# Nanobody mutations against a Brevundimonas HTH luxR-type domain-containing protein

Target, the HTH luxR-type domain-containing protein from Brevundimonas: MRQTPPFPLPARALTHRQRQCLTLAAEGLTSARIGTALGLSPRTVDEHLADACNLLGVRTRIQAVARLTAALSDSPTPVSTPP

Starting nanobody (VHH), numbered sequentially like the target: QVQLVESGGGLVQAGGSLRLSCVVSGSISKFLLLGWYRQAPGKQRELVAAIHSNGRTYYVDSVKGRFTISKDNAKKTVYLQMNSLKPEDTADYFCNLKYRGYIGNDVWGQGTQVTVSS

Backbone model:
């Protein structure tokens, strides 16, 4: 069985629009509702999400959300509450 | 339908340079990502460099400062300039194209071998 090559670019490789769409999808919004929030057609939202999947090396938006969430968890510890 | 043809590989001594070319037969007006991958014997294929449709470039750490990816839209060609080559760069190099709009849209070239002798 042919394996897909190792292929995620880091989450920082997503465009601003791809990241916006994926973040809202992670919140459970449909493509139609994402489109309403961003001023995009649902078709354009679906294209952004598919492109995000391809960049992250996954086949579903749920997997893309998981990759985005994991990338955020791998960030350096956020600034601690300053004194 | 769309085909990628790599060229420019060969045998080179350490410290030398090569320029790989990848010619796209077909439209690149809707590309998402053009990239170079490499595979050494016994290893998994790995990303080397990529250029996004928005112009941003990405490199694996081991090649930063030595390799440069670029494209010429008029010639439908993506290049990998490889400088300061090391024996560790020995691999089969593959061009990859992703189109926008749907999942599973990869096109791969046949590969071109780069061998760096010490």
């Amino acid at each position: 069985m042919r394996q897909t090559p190792p292929f995620p670019l880091p989450a920082r490789a997503l465009t601003h629009r791809q990241r916006q769409c994926l973040t809202l999808a992670a919140e459970g919004l449909t493509s139609a509702r994402i489109g309403t929030a961003l001023g995009l057609s649902p078709r354009t939202v679906d294209e952004h999400l598919a492109d995000a999947c391809n960049l992250l090396g996954v086949r579903t938006r749920i997997q893309a959300v998981a990759r985005l969430t994991a990338a955020l968890s791998d960030s350096p510890t956020p600034v601690s509450t300053p004194p | 339908q769309v085909q990628l043809v790599e060229s420019g590989g060969g045998l080179v001594q350490a410290g030398g340079s090569l320029r790989l070319s990848c010619v796209v037969s077909g439209s690149i007006s809707k590309f998402l990502l053009l990239g170079w991958y490499r595979q050494a014997p016994g290893k998994q294929r790995e990303l080397v460099a990529a250029i996004h449709s928005n112009g941003r470039t990405y490199y694996v750490d081991s090649v930063k400062g030595r390799f440069t990816i670029s494209k010429d839209n008029a010639k439908k060609t993506v290049y990998l300039q490889m400088n300061s080559l090391k024996p560790e760069d020995t691999a089969d190099y593959f061009c990859n194209l992703k189109y926008r709009g749907y999942i599973g849209n990869d096109v791969w070239g046949q590969g071109t071998q780069v061998t760096v002798s010490s």

All structures and outcomes here were computed, so statements about binding describe predicted interface quality and were never tested by experiment.

## I103P

In the starting design, the first reference, binder I103 in CDR3 lay against target A50, C53 and R59. Proline there was predicted to improve binding, and this variant became the reference. P103 rested on target C53, N54 and V58, while binder R56 and Y58 gained contacts with target A13 and P10. The ring may have stiffened CDR3 in a shape that suited this surface.

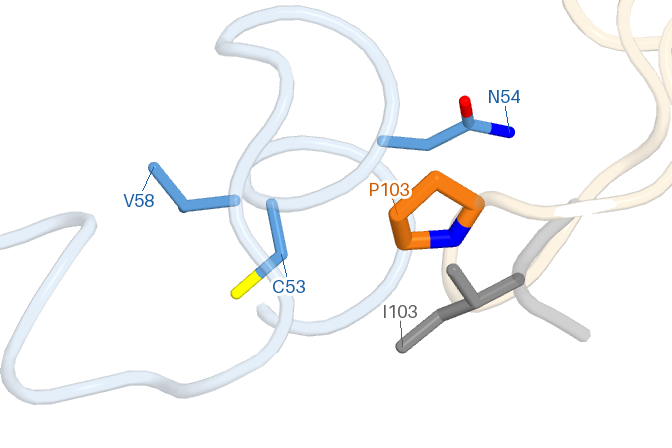
I103P with the old binder laid onto the new pose, showing the old side chain in gray, the new in orange and target C53, N54 and V58 in blue. Throughout, dashed lines are the polar contacts of just the one model drawn; some don't hold up in repeat predictions, and the text doesn't count them.

## P103A

Alanine replaced the binder proline that touched target C53, N54 and V58. The calculation disfavored this mutation, so proline stayed. A103 reached only target N54, and binder Y102 lost contact with target R59. Since both isoleucine and alanine fared worse, proline's shape and rigidity probably mattered more than size alone.

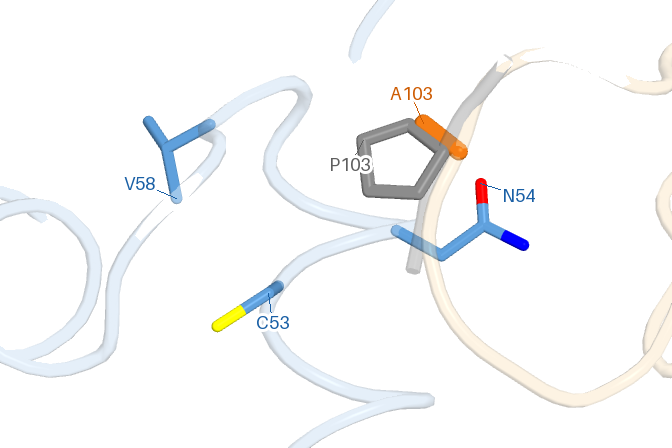
P103A beside target C53, N54 and V58.

## N54E

Binder N54 in CDR2 only grazed target T15. Glutamate was computed to be favorable and joined the reference. It too just brushed T15, and binder R100 lost its salt bridge to target E47, so the contacts did not explain the gain. A negative charge may have suited the arginine-rich stretch around T15.

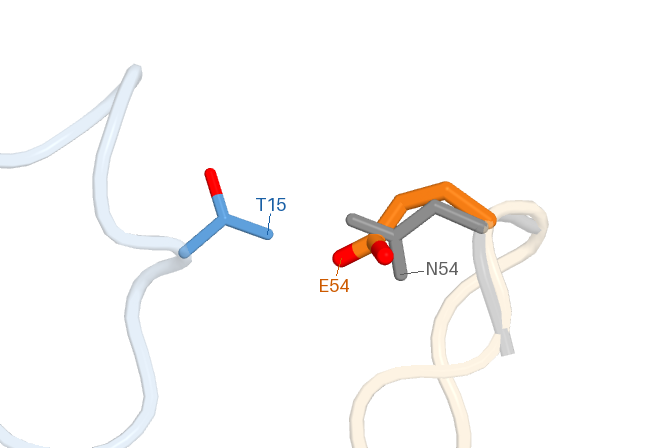
Binder N54E near target T15.

## K98R

Binder K98 in CDR3 lightly touched target F7, L9, N54 and L55. Arginine was predicted to be harmful in this reference and was not kept. It hydrogen-bonded to the backbone of target F7 and N54, but binder Y37 and W108 lost their contacts with F7. The larger side chain may have gained its bonds at the expense of these framework neighbors.

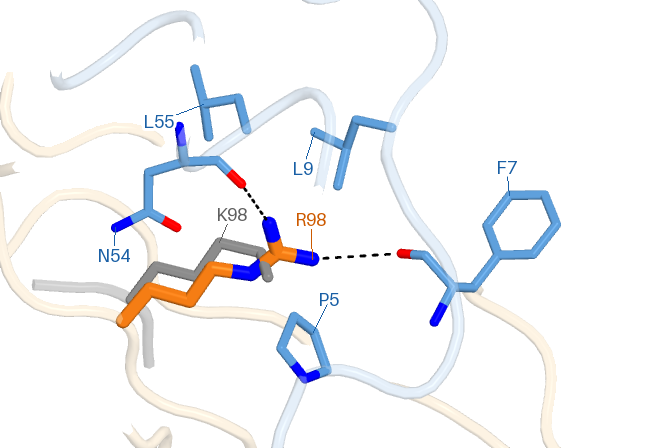
K98R among target P5, F7, L9, N54 and L55.

## Y102L + D106E

Both mutations fell in CDR3, where binder Y102 leaned on target A50, C53 and R59 and binder D106 had no lasting contact. The pair was predicted to impair binding, leaving the reference unchanged. L102 made only a backbone hydrogen bond to target N54, while E106 touched target P6 and bonded to the F7 backbone. Binder Y58 also lost contacts with target P10 and R12. Losing the aromatic ring was a plausible cost, though neither mutation was tested alone.

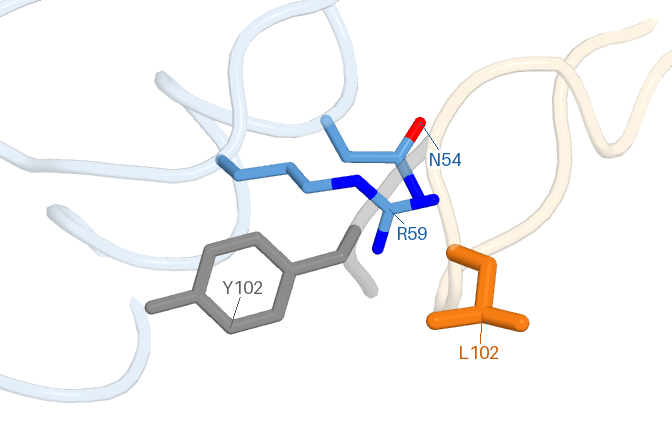
Y102L near target N54 and R59, with the old binder laid onto the new pose.

## R56E

Binder R56 in CDR2 rested against target T15. The charge reversal was favored by the calculation and carried forward. E56 kept that contact and added a hydrogen bond to the backbone of target H16, while binder H52 gained contact with target L14. H16 begins a helix, where exposed backbone NH groups often welcome a carboxylate, which probably explains why glutamate suited the site better than arginine.

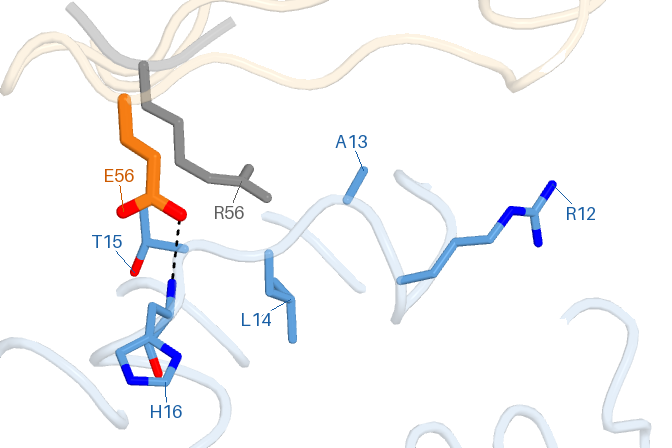
R56E alongside target R12, A13, L14, T15 and H16.

## Y99H

Binder Y99 in CDR3 hydrogen-bonded to target N54 through its own backbone. Histidine made no appreciable difference to predicted binding, and the reference stood. H99 merely skimmed N54, and binder R100 came away from target D51. Neither those contacts nor the tyrosine ring seemed essential.

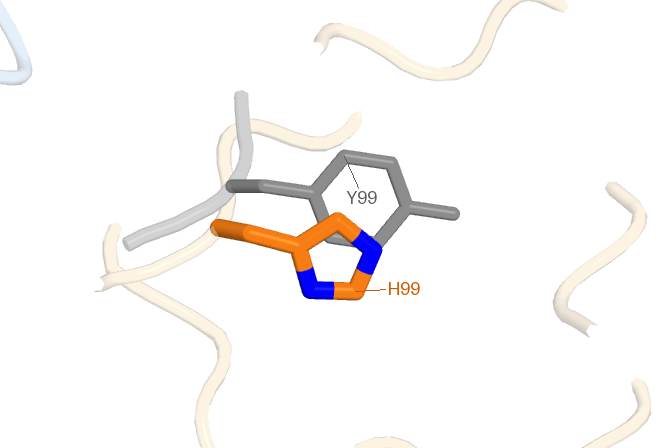
Y99H, with no target residue close enough to draw.

## K98M

In the current reference, binder K98 bonded to the backbone of target F7 and lay against target L9 and L55. Methionine was predicted to be harmless, but brought no gain and was not adopted. M98 kept only the L55 contact, while binder P103 traded target N54 for V58 and R59. Lysine's charge appeared dispensable here.

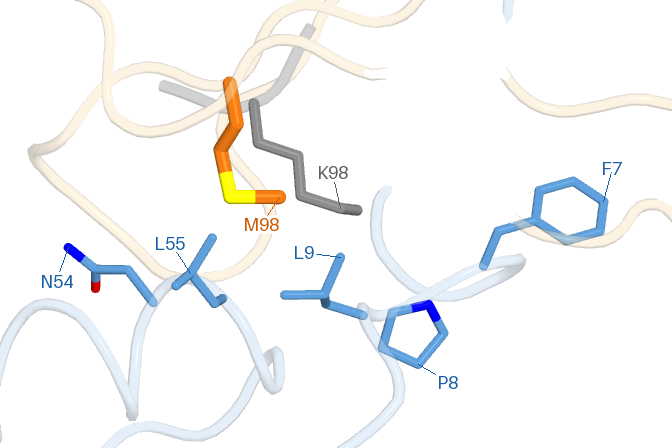
K98M among target F7, P8, L9, N54 and L55.

## Y99W

Tryptophan was tried at binder Y99, whose backbone bonded to target N54. The variant was computed to be about as good as the reference, which was retained. W99 made the same bond and nothing else changed, suggesting that this side chain had little direct role at the interface.

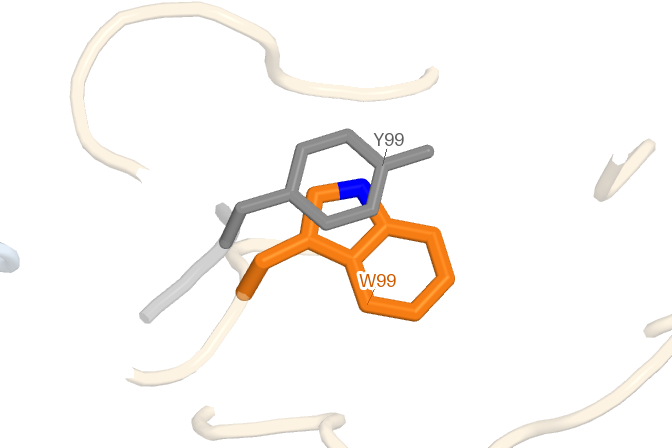
Y99W, with no target residue within drawing range.

## L33V + E56N

Binder L33 in CDR1 touched target L9 and L55, and binder E56 touched target T15 and bonded to the H16 backbone. The calculation strongly disfavored the pair, and it was dropped. V33 no longer reached L9, while N56 lost the H16 bond and only grazed T15. Shortening the hydrophobic side chain, removing the carboxylate or both could have been responsible.

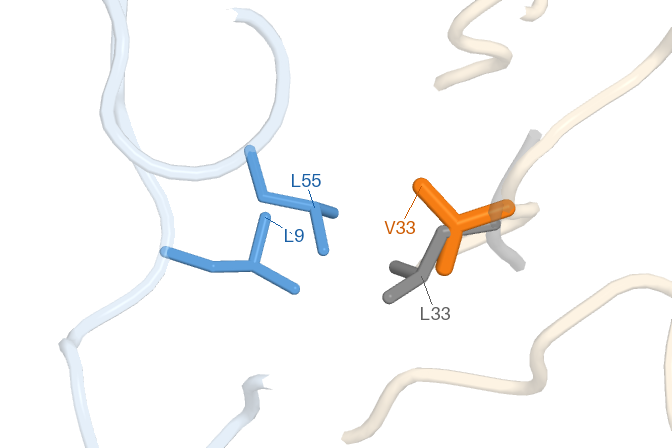
L33V next to target L9 and L55.

## K98Q

Glutamine replaced binder K98, which contacted target L9, L55 and the F7 backbone. Predicted binding stayed about level, so lysine remained. Q98 had only glancing contact with target N54 and L55, but the backbone of binder G101 regained a bond to N54, perhaps in compensation. As with methionine, an uncharged side chain was tolerated.

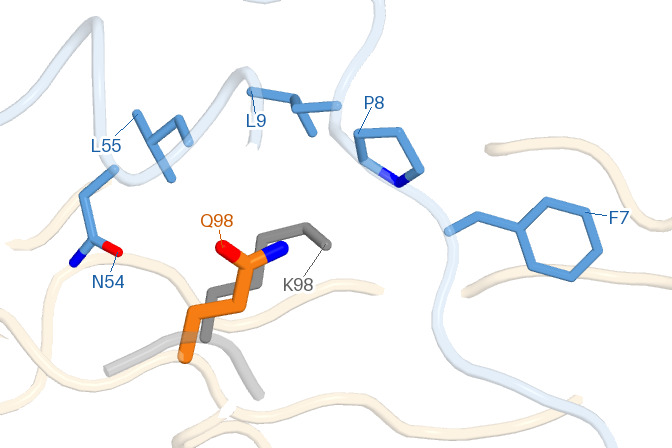
K98Q with target F7, P8, L9, N54 and L55.

## L32Y

Binder L32 in CDR1 sat against the target helix at D51, N54 and L55. Tyrosine was computed to be unfavorable and was not kept. Y32 held on to D51 and L55 but lost N54, as did the backbone of binder Y99. The bulky, flat ring probably fitted less well than leucine between this helix and CDR3.

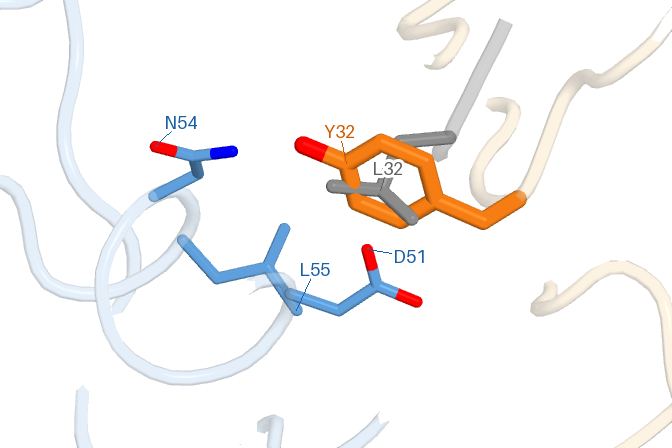
L32Y against target D51, N54 and L55.

## E56F

Phenylalanine took the place of binder E56, which touched target T15 and bonded to the H16 backbone. This mutation was predicted to be very harmful, and glutamate stayed. F56 still lay on T15 but could not make the hydrogen bond. The pose shifted, and binder H52 lost its contacts with target A13 and L14. The carboxylate therefore seemed to anchor CDR2 in a way that hydrophobic contact could not.

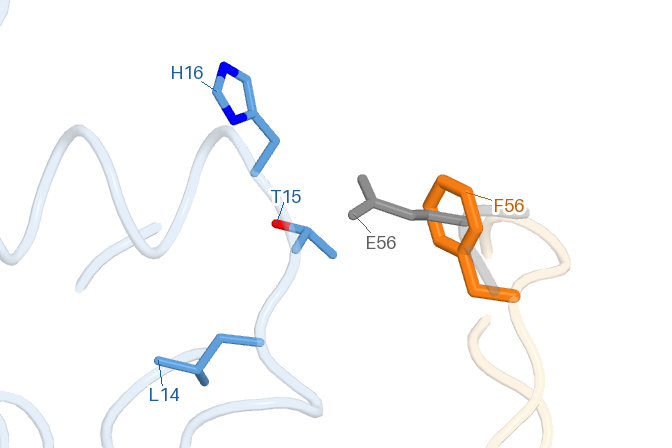
E56F beside target L14, T15 and H16.

## D106S

Binder D106 in CDR3 made only faint contact with target F7. Serine was computed to be neutral, and the reference was unchanged. S106 had no persistent contact. Binder G104 gained a backbone-to-backbone bond with target N54, while binder L33, R100 and P103 lost contacts on the same helix. The aspartate apparently contributed little in this reference.

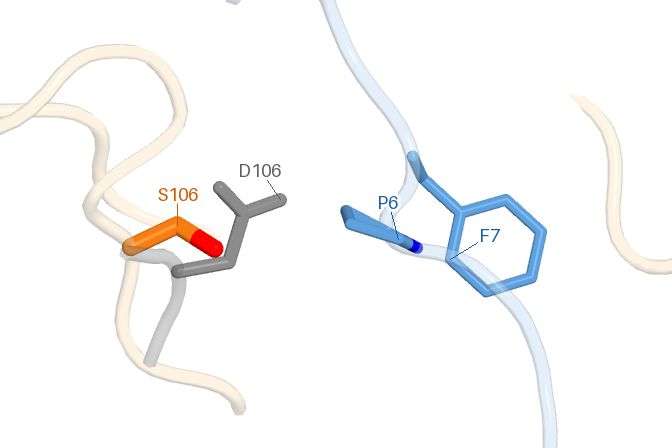
D106S near target P6 and F7.

## K98R + Y99F

Binder K98 contacted target L9, L55 and the F7 backbone, and the backbone of binder Y99 bonded to target N54. Together the mutations were predicted to improve binding, and both entered the reference. R98 touched target P6 and L55 and hydrogen-bonded to the F7 backbone and to both the backbone and side chain of N54. F99 kept its backbone bond, and binder Y102 gained a hydrogen bond to target R59.

Arginine may have helped by bridging the target's N-terminal loop and helix. However, K98R alone had been disfavored before R56E was adopted, and Y99F was never tested alone, so neither mutation could be given the credit.

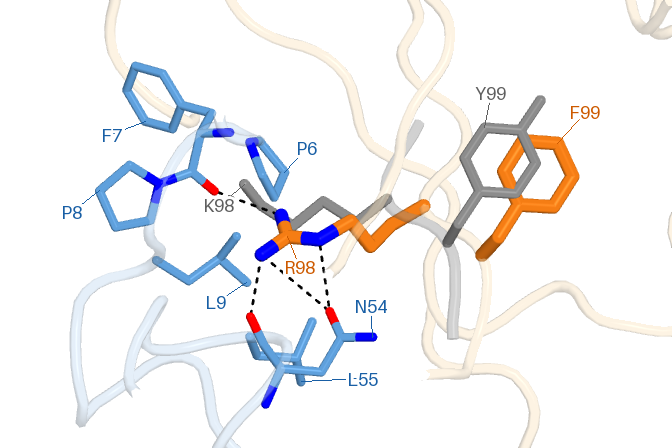
K98R + Y99F with target P6, F7, P8, L9, N54 and L55.

## R98M + G101T

Binder R98 linked target P6 and F7 with N54 and L55, and the backbone of binder G101 bonded to N54. The variant was computed to be highly unfavorable and was discarded. M98 touched N54 and L55 without hydrogen bonds, T101 had no stable contact, and binder Y102 lost its bond to target R59. Methionine had been harmless in place of lysine, which cast suspicion on threonine distorting the loop, but the loss of arginine's bonds could also have mattered.

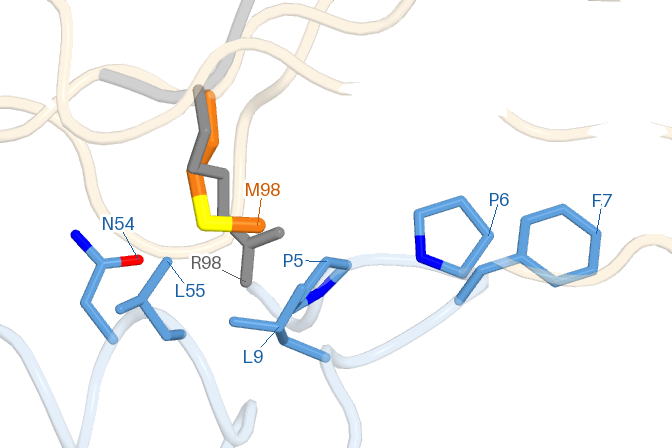
R98M among target P5, P6, F7, L9, N54 and L55.

## E54I + G101A

Binder E54 lay at the fringe of target T15 and Q18, while the backbone of binder G101 bonded to target N54. The pair was predicted to impair binding severely and was not adopted. The complex could not be modelled reliably, so no new contacts could be read. CDR3 may have needed glycine's backbone freedom, or CDR2 its negative charge, but this variant could not separate the two.

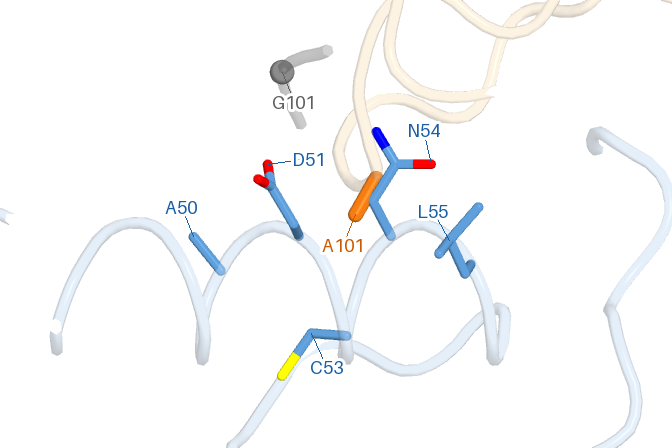
G101A near target A50, D51, C53, N54 and L55, with the variant laid onto the earlier design's pose.

## I28T + F31A

Binder I28 and F31 in CDR1 had no sustained contact with the target. Replacing both was predicted to be harmless, without displacing the reference. T28 and A31 also stayed clear of the target, and the only loss was between binder R45 and target F7. These hydrophobic side chains seemed unnecessary for the interface.

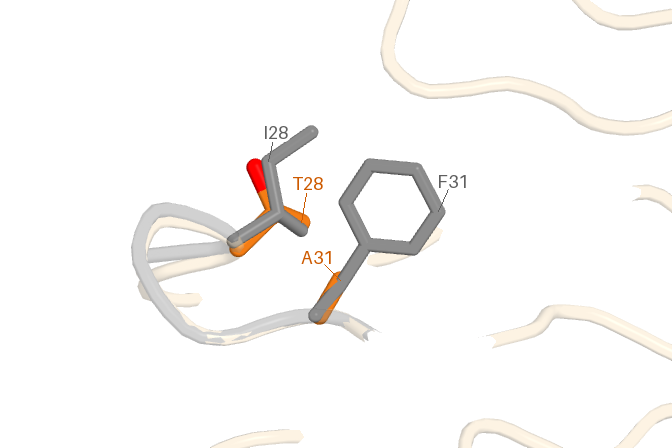
I28T + F31A, with no target residue near enough to show.

## E54S + R98P

Binder E54 brushed target T15 and Q18, and binder R98 contacted target P6, F7, N54 and L55. This combination was heavily disfavored by the calculation, and the reference was kept. The variant could not be placed on the target with confidence. Proline lacks arginine's hydrogen-bond donors and may have distorted the base of CDR3, while serine removed the charge at binder position 54. Their separate effects remained unknown.

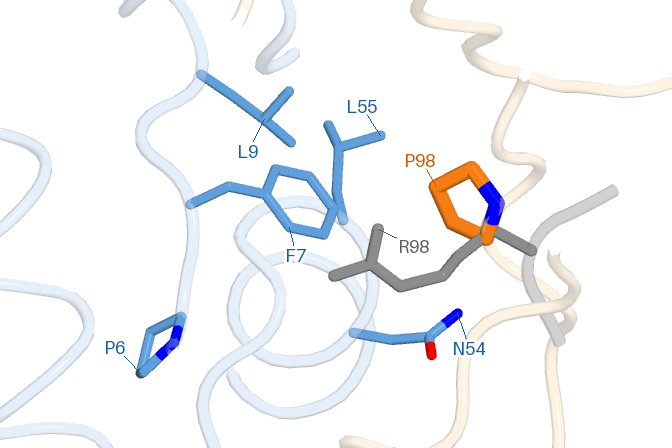
R98P with target P6, F7, L9, N54 and L55.

## The resulting design

The best design carried N54E, R56E, K98R, Y99F and I103P. It was predicted to bind far better than the start, with a confidently modelled interface.

Its sequence: QVQLVESGGGLVQAGGSLRLSCVVSGSISKFLLLGWYRQAPGKQRELVAAIHSEGETYYVDSVKGRFTISKDNAKKTVYLQMNSLKPEDTADYFCNLRFRGYPGNDVWGQGTQVTVSS

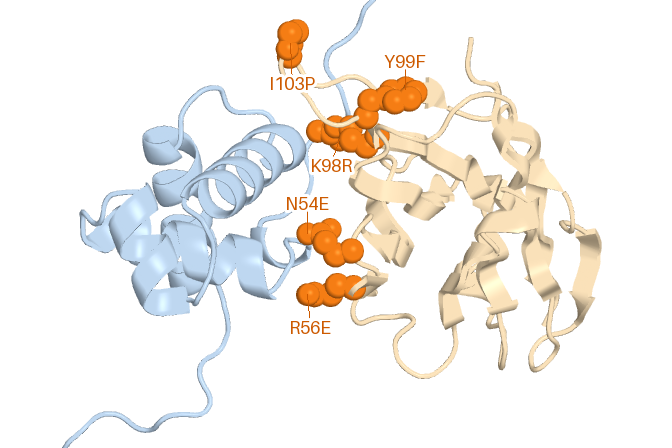
The whole final complex, with the target in pale blue, the binder in pale orange and side chains that differ from the start as orange spheres.

## What the predictions favored for this target

Near target T15 and H16, the predictions favored an acidic CDR2. The clearest case was glutamate at binder position 56, accepting a hydrogen bond from the H16 backbone, with binder H52 and Y58 covering target R12 to T15. Glutamate at binder position 54 was also favored despite little direct contact.

Target F7, L9 and L55 offered a hydrophobic surface, met by binder L32 and L33 and by framework residues Y37, R45, L47 and W108. Leucine was preferred to tyrosine at binder position 32.

Along the target's D51 to R59 stretch, the best model used backbone bonds from binder F99 and G101, a salt bridge from R100 to target D51, and Y102 against target R59. Proline was preferred at binder position 103, probably for loop shape. Binder R98 bridged target F7 and N54, but was favored only together with F99 in the E56 background. Binder position 99 accepted several aromatic residues, and positions 28, 31 and 106 tolerated smaller ones.

The predictions argued against arginine or phenylalanine at binder position 56, tyrosine at 32, and isoleucine or alanine at 103. Replacing binder G101 or E54, shortening L33, removing the ring of Y102 and putting proline at 98 also looked risky, although each was disfavored only as part of a pair.